# A nanobody at the strands of glycine cleavage protein H

The target is glycine cleavage system protein H from Antrihabitans: MATQNWLTVATSTNYFDVPLRISMMPVVAQQIGAVSAVDLPRVGSVVEAGAQCGVVVSAGESTGLYSPVTGRVTIVNDAVSSDPGLAAADPTGAGWLFAVLPSRG

The starting nanobody is: QVQLAETGGGLVQPGGARTLSCAASESVSSMFAVGWYRQAPGKPRELVAEITMGGGLIYGDSLKGRFTISRDNAANTVNLQMNNLAPEDTALYYCNARSFRSGRIYDYWGQGTQVTVSS

Predicted complex (target, then binder):
């Protein structure tokens, strides 16, 4: 069984201390249909790479979202909370999900 | 309507330990997330720890290692083991659950249980 990661780092910056924006992979966004809800980690929480950090609801089905990085969540995109469809319609633009300040561990 | 009831609060000495328990009126294993938040006087409510539907564990900053969250599906509870408590851990601790209903995600909150760490 393959675990499918739907999230990716939306920025190309690898500098330490720069928050990384996390988004749905564009290839996944093109395939999943209408997104009706997204449950994201809270600001100030610590997510771990490979661990579930959220849920997306698409086509009436819930799918786990797994963090691509380990670190502290610094920002959650309120635009997606208000309009979950942005997460798939413009994943690397307006539909970014949350930002993580990466850990060196 | 999910009802959440916290138990286990009280007074504790610095360096001590305490386990909080949250009983839920609906299955905790079916929630998108279930866990614990805390609020000290004059501060915003903050995440302590939560368990996602798929079993992922999320902790508040610098709390992993001292605090451990677990889910007991048979008892339908979510438990928070707190170790090496310090005065900065003094707060009202709330159980939270999030579930999807009628096309939306809803938050449900307990009334809270006070943990006080004497200085």
């Amino acid at each position: 069984m393959a675990t499918q990661n739907w999230l990716t780092v939306a920025t190309s910056t690898n500098y330490f201390d720069v928050p990384l924006r996390i988004s749905m992979m564009p290839v996944v966004a093109q395939q999943i249909g209408a997104v009706s809800a997204v449950d994201l980690p809270r600001v100030g929480s610590v997510v771990e790479a490979g661990a579930q950090c959220g849920v997306v609801v698409s086509a009436g089905e819930s799918t786990g979202l797994y963090s691509p990085v380990t670190g502290r969540v610094t920002i959650v995109n309120d635009a997606v909370s208000s309009d979950p469809g942005l997460a798939a319609a413009d994943p690397t633009g307006a539909g970014w999900l949350f930002a993580v300040l990466p850990s060196r561990g | 309507q999910v009802q959440l009831a916290e138990t286990g609060g009280g007074l504790v000495q610095p360096g001590g330990a305490r386990t909080l328990s949250c009983a839920a009126s609906e299955s905790v294993s079916s929630m998108f997330a279930v866990g614990w938040y805390r609020q000290a006087p004059g501060k915003p409510r903050e995440l302590v720890a939560e368990i996602t539907m798929g079993g992922g564990l999320i902790y508040g900053d610098s709390l992993k290692g001292r605090f451990t969250i677990s889910r007991d599906n048979a008892a339908n509870t979510v438990n928070l083991q707190m170790n090496n408590l310090a005065p900065e851990d003094t707060a009202l601790y709330y159980c939270n659950a999030r579930s999807f209903r009628s096309g939306r995600i809803y938050d449900y909150w307990g009334q809270g249980t006070q943990v006080t760490v004497s200085s």

The site lies mostly on strands. It offers nonpolar side chains such as target Ala37, Val55 and Val57, the charges of Asp39, Arg42, Glu48 and Arg72, and a loop glutamine, Gln52. Mutations are always in the nanobody, numbered sequentially rather than by an antibody scheme. Every structure and outcome here is computed, with nothing measured in an assay. Each design is compared with the best so far, called the reference.

## The CDR loops against the strands

What does Gly54→Arg + Phe100→Leu do to the starting nanobody? These CDR2 and CDR3 residues have no assignable contacts, because the start cannot be placed reliably on the target. The design is predicted to bind better and becomes the reference. Arg54 lies against target Gln52, with a hydrogen bond involving backbone, while Leu100 meets target Val57. Either could help settle the loops.

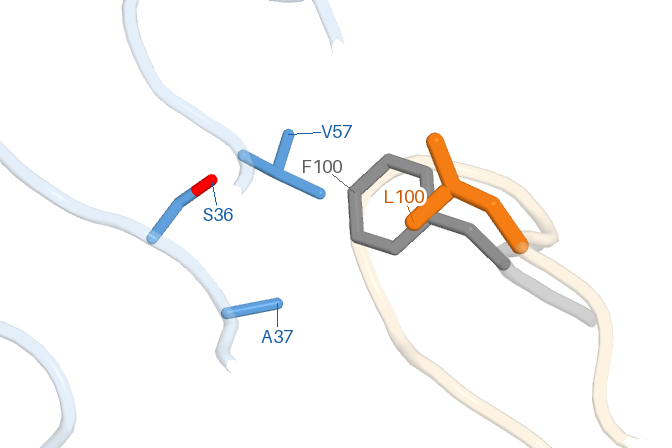
Phe100→Leu near target Ser36, Ala37 and Val57, with the old side chain gray, the new one orange and the target blue. Only one of the repeated predictions is pictured each time, with dashes for its possible hydrogen bonds; the text goes by what most predictions agree on, which may be fewer bonds.

How does Arg54→Thr + Tyr59→Gln fare? Arg54 touches target Gln52, and Tyr59 pairs backbone to backbone with target Val46. Predicted binding is far worse, and no dependable complex emerges. Glutamine can make the same backbone bond, so the cause may be threonine's short reach or the missing aromatic ring.

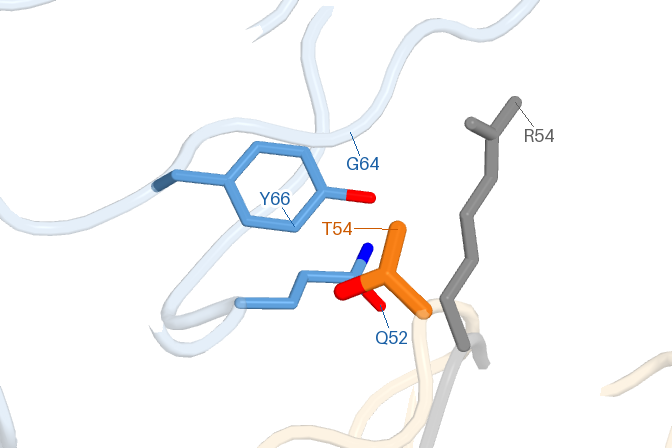
Arg54→Thr, overlaid on the earlier pose, near target Gln52 and Tyr66.

What about Phe32→Leu + Ile105→Arg? Phe32, in CDR1, covers target Asp39, Val55, Val57 and Ser62, while Ile105, in CDR3, rests on target Ala37, Val38 and Asp39. The pair is predicted to impair binding severely, leaving the placement uncertain. Arginine might seem a partner for that aspartate, but it also brings charge to a partly nonpolar patch.

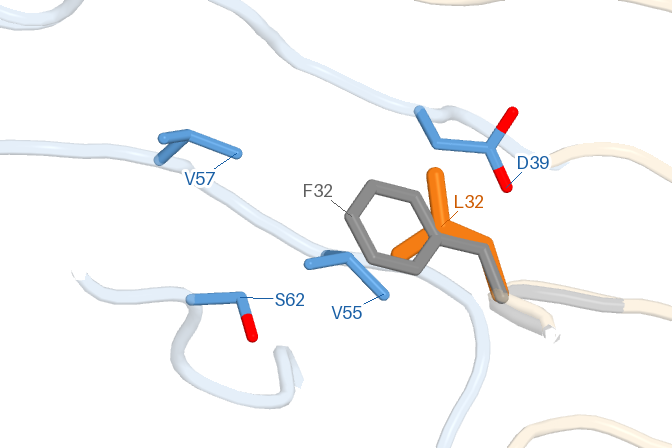
Phe32→Leu, overlaid on the earlier pose, among target Asp39, Val55, Val57 and Ser62.

Suppose the chemistry stays similar, with Arg54→Lys + Ile58→Val? Arg54 sits on target Gln52, and Ile58 on target Ser45 and Cys53. This design is predicted to bind much worse and finds no settled position. Lysine keeps the charge without the flat guanidinium group, and valine is a carbon shorter, so precise shape may matter.

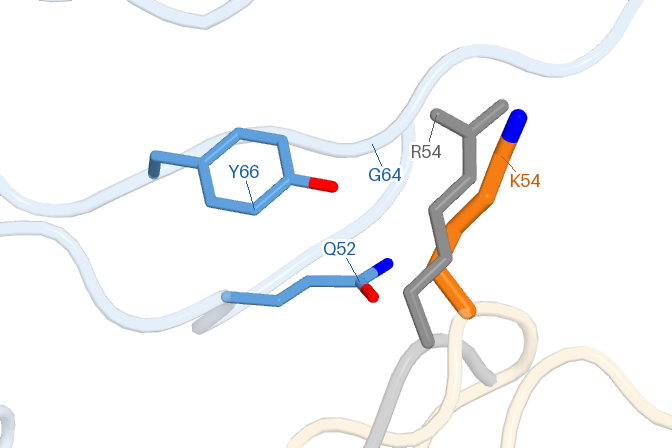
Arg54→Lys near target Gln52 and Tyr66.

## CDR3 and the surrounding contacts

What follows from Leu100→Pro + Gly103→His? Leu100 contacts target Val57, while Gly103 only grazes target Ser36 and Ala37. A large impairment of binding is predicted, with no trustworthy structure. Proline restricts the backbone and replacing glycine removes flexibility, so CDR3 may change shape.

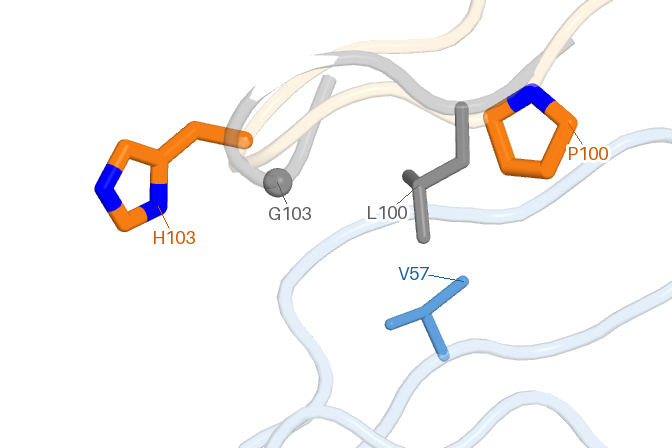
Leu100→Pro + Gly103→His, overlaid on the earlier pose, near target Val57.

Where does Phe32→Tyr + Ile105→Val lead? Phe32 spans the patch around target Val55, and Ile105 lies along target Ala37 to Asp39. The nanobody is predicted to bind far worse, and its docking becomes doubtful. The added hydroxyl may lack room or a partner, or valine may leave a gap.

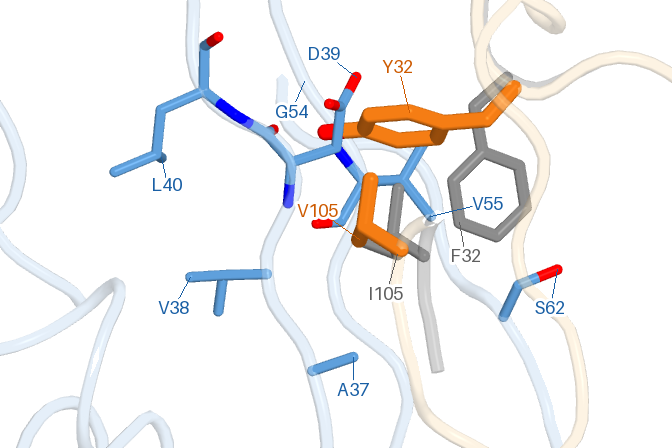
Phe32→Tyr + Ile105→Val, overlaid on the earlier pose, near target Ala37, Asp39, Val55 and Ser62.

And Leu57→Tyr + Ile105→Leu? Leu57, in CDR2, has no lasting target contact, whereas Ile105 touches target Ala37, Val38 and Asp39. Binding is predicted to be much worse, without a reliable arrangement. Leucine matches isoleucine in size but branches differently, which could spoil the fit, although tyrosine may act indirectly.

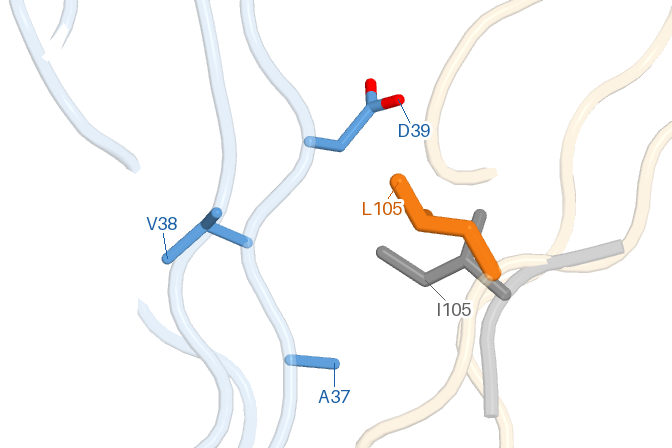
Ile105→Leu, overlaid on the earlier pose, beside target Ala37, Val38 and Asp39.

What happens with Tyr59→Trp + Arg98→Gln? Tyr59 bonds to the backbone of target Val46. Arg98, in CDR3, forms a salt bridge with target Asp39 but also presses against the like-charged target Arg42. The mutations are predicted to impair binding greatly, and the complex is unresolved. Losing the bridge may outweigh any relief of repulsion, or tryptophan may be too bulky.

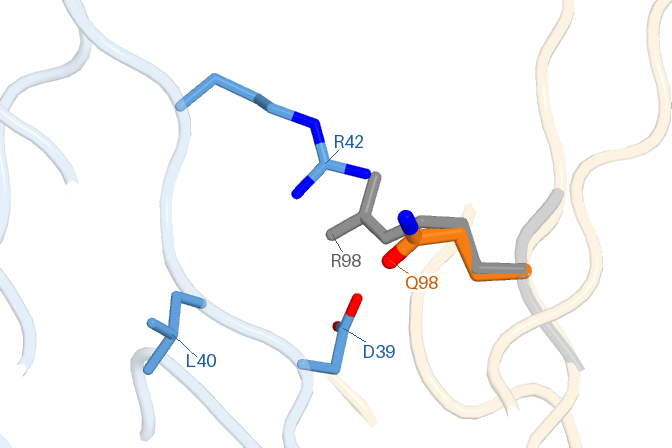
Arg98→Gln, overlaid on the earlier pose, near target Asp39 and Arg42.

How about Arg54→Gly + Ile105→Thr? The old residues contact target Gln52 and the target's Ala37 to Asp39 stretch, respectively. The prediction is far worse binding, with no clear placement. Glycine gives up the side chain altogether, while threonine keeps isoleucine's branching but is smaller and polar; both plausibly reduce packing.

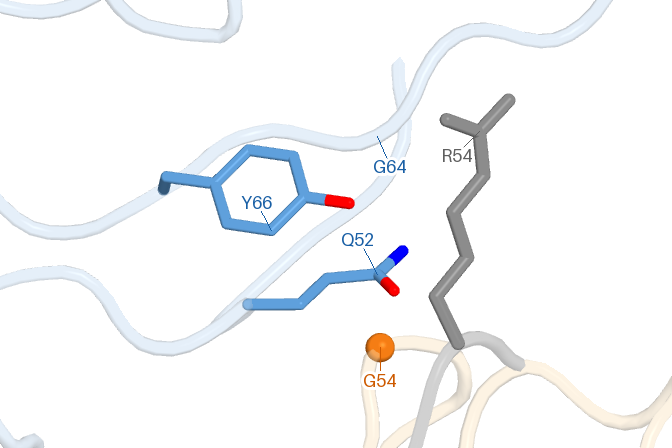
Arg54→Gly near target Gln52 and Tyr66.

## Around target Val55, Arg42 and Gln52

What does Phe32→Leu + Asp107→Gln bring? Phe32 touches target Asp39, Val55, Val57 and Ser62, and Asp107, in CDR3, forms a salt bridge with target Arg42. This design is predicted to bind far better and becomes the reference. Leu32 keeps only target Val55, and Gln107 hydrogen-bonds to target Arg42. Leu100 gains target Ser62 and Ile105 gains target Val57, while framework Leu47 leaves target Ser45.

A smaller residue 32 may let CDR3 settle closer, though the credit cannot be divided. Leu32 also appeared in the poor design carrying Arg105, which casts suspicion on that arginine.

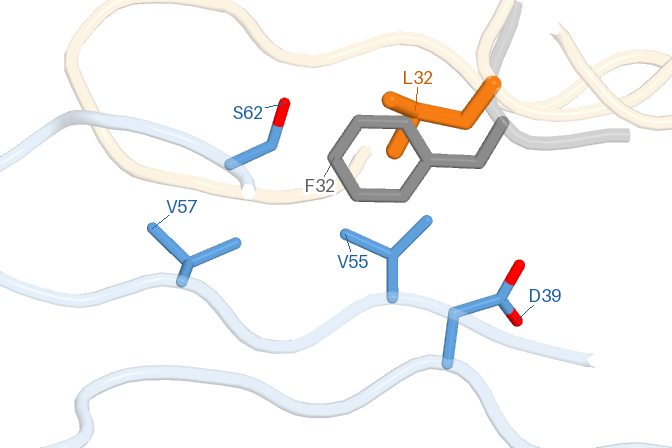
Phe32→Leu among target Asp39, Val55, Val57 and Ser62.

On this reference, what comes of Arg54→Leu + Ile58→Thr? Arg54 contacts target Gln52, and Ile58 contacts target Cys53. Much worse binding is predicted, and the nanobody has no definite position. Leucine is a poorer chemical match for a polar glutamine, and threonine for a cysteine, so either exchange could be costly.

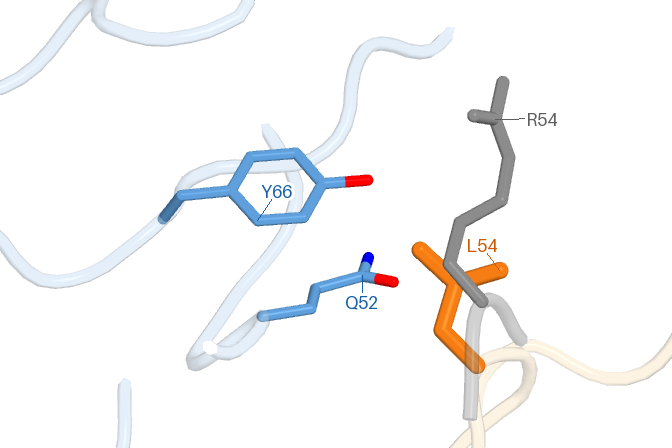
Arg54→Leu near target Gln52 and Tyr66.

What is the effect of Thr52→Asn + Ile58→Leu? The nanobody's Thr52, in CDR2, touches and hydrogen-bonds to target Gln52, while Ile58 leans on target Cys53. Together they are predicted to impair binding sharply, yielding no credible complex. Both remove branching next to the backbone, and asparagine shifts the hydrogen-bonding atoms, possibly disturbing the fit of CDR2.

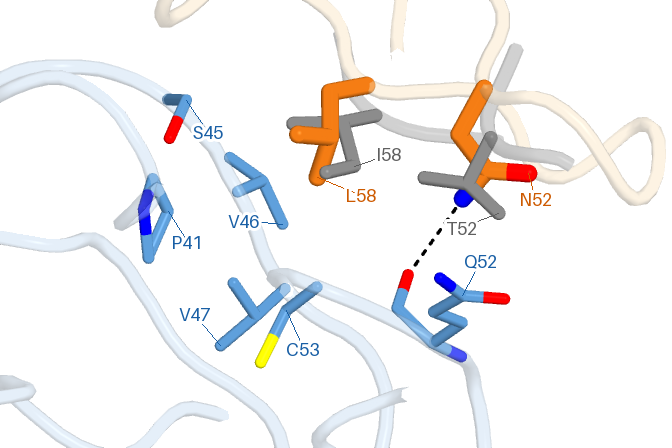
Thr52→Asn + Ile58→Leu near target Ser45, Val46, Gln52 and Cys53.

Where does Leu32→Ile + Arg98→Thr leave things? Leu32 rests on target Val55, and Arg98 bridges to target Asp39 beside target Arg42. The design is predicted to bind far worse, its orientation undetermined. As with glutamine at 98, the salt bridge is impossible, a plausible common cause, though isoleucine may also fit poorly.

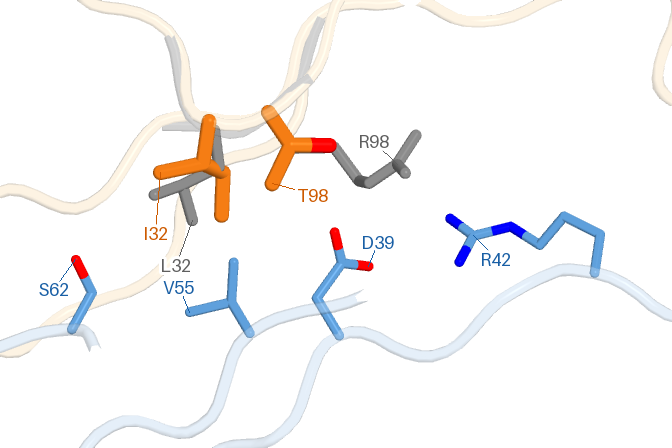
Leu32→Ile + Arg98→Thr, overlaid on the earlier pose, near target Asp39, Arg42, Val55 and Ser62.

## The target's surface from Val46 to Ser62

What should we expect of Ile58→Leu + Leu100→Phe? Ile58 meets target Cys53, and Leu100 now reaches target Val57, Glu61 and Ser62. Predicted binding becomes much worse, and the placement is unreliable. The start also had Phe100 and lacked a firm position, so the ring may be too large, but Leu58 has appeared in a poor design too.

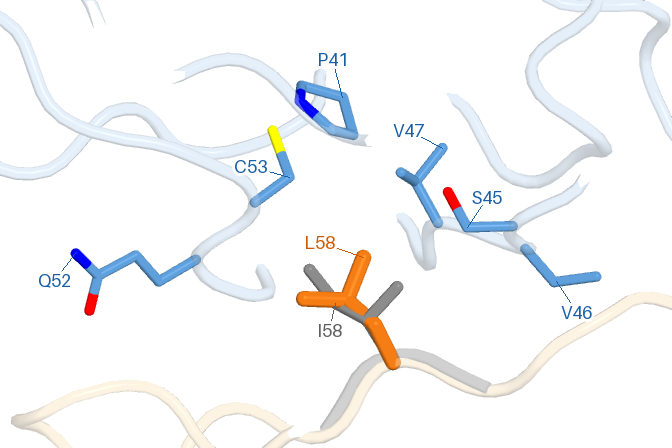
Ile58→Leu near target Ser45, Val46, Gln52 and Cys53.

How does Tyr59→Asn + Leu100→Val compare? Tyr59 pairs with the backbone of target Val46, and Leu100 covers target Val57, Glu61 and Ser62. It is predicted to bind far worse. Asn59 preserves the backbone bond, but Val100 reaches only target Val57, and framework Lys64 loses its salt bridge to target Glu48. Valine may be too short, and tyrosine's ring may help position the neighbouring framework.

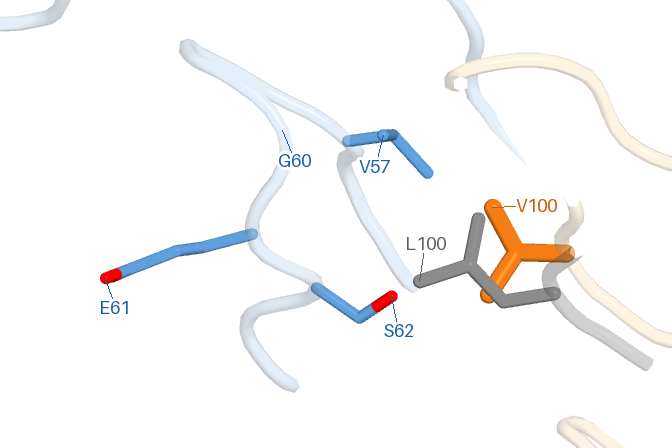
Leu100→Val near target Val57, Glu61 and Ser62.

What changes with Thr52→Gln + Gly103→Ile? Thr52 hydrogen-bonds to target Gln52, and Gly103 merely brushes target Ser36, Val57 and Gly60. The pair is predicted to improve binding, and this design becomes the reference. The nanobody's Gln52 lies against target Gln52 and Cys53 and bonds to the backbone of target Gly54. Ile103 rests on target Ser36, with a hydrogen bond involving backbone.

Framework Asp61 gains contact with target Val46, while Arg54 no longer packs against target Gln52 and Leu100 leaves target Ser62. Glutamine's reach, isoleucine's added surface or both may explain the gain.

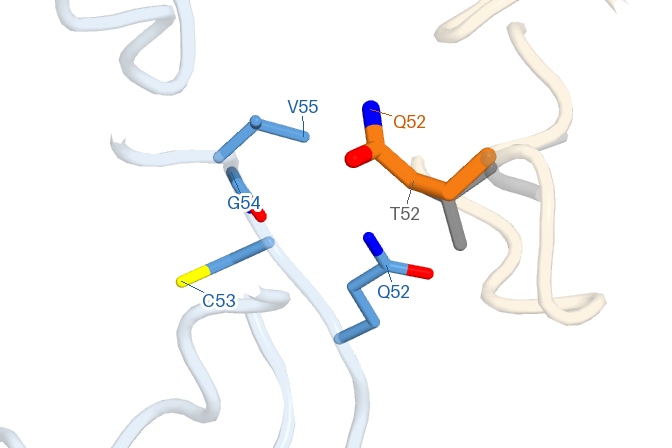
Thr52→Gln beside target Gln52, Cys53, Gly54 and Val55.

What, then, of Leu32→Phe + Gln52→Thr? Leu32 touches target Val55, and the nanobody's Gln52 engages target Gln52 to Gly54. These reversions are predicted to impair binding heavily. Phe32 spreads over target Val55, Val57 and Ser62, and Thr52 and Arg54 both pack against target Gln52 again. The bond to target Gly54 disappears, as does Asp61's contact with target Val46. Those losses may matter, and phenylalanine's wider footprint evidently does not rescue the design.

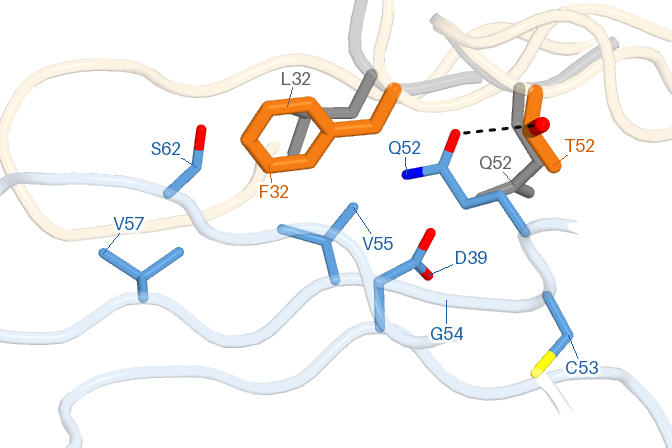
Leu32→Phe + Gln52→Thr near target Gln52, Cys53, Gly54, Val55, Val57 and Ser62.

## What this target wants

The best design carries Phe32→Leu + Thr52→Gln + Gly54→Arg + Phe100→Leu + Gly103→Ile + Asp107→Gln. It is predicted to bind far better than the start, with a confidently modelled interface.

Its sequence is: QVQLAETGGGLVQPGGARTLSCAASESVSSMLAVGWYRQAPGKPRELVAEIQMRGGLIYGDSLKGRFTISRDNAANTVNLQMNNLAPEDTALYYCNARSLRSIRIYQYWGQGTQVTVSS

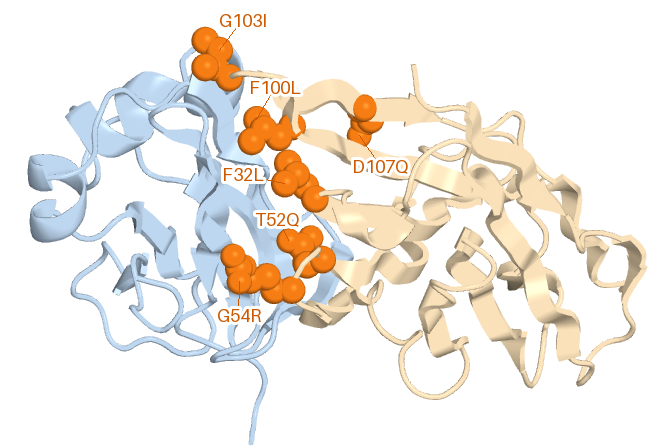
The whole final complex, with the target pale blue, the nanobody pale orange and side chains that differ from the start as orange spheres.

The predictions favor medium-sized aliphatic side chains on the target's strands: Leu32 on target Val55, Leu100 on target Val57, Ile103 on target Ser36, Ile105 on target Ala37, Asp39 and Val57, and Ile58 on target Cys53. In CDR2 they favor a glutamine at 52 that reaches the backbone of target Gly54, Arg54 bonding to target Gln52, and Tyr59 pairing with target Val46.

Polar partners complete the modelled interface. Arg98 bridges to target Asp39, while Gln107 and framework Tyr37 hydrogen-bond to target Arg42. Framework Asp61 and Lys64, never varied, pair with target Arg72 and Glu48.

The predictions disfavor designs that remove the charge at 98, replace Arg54 or Tyr59, or put aromatic rings at 32 or 100. Even conservative replacements of Ile58 and Ile105 appear only in poorer designs. Because every mutation came with a partner, these preferences are firmer for the combinations than for any single residue.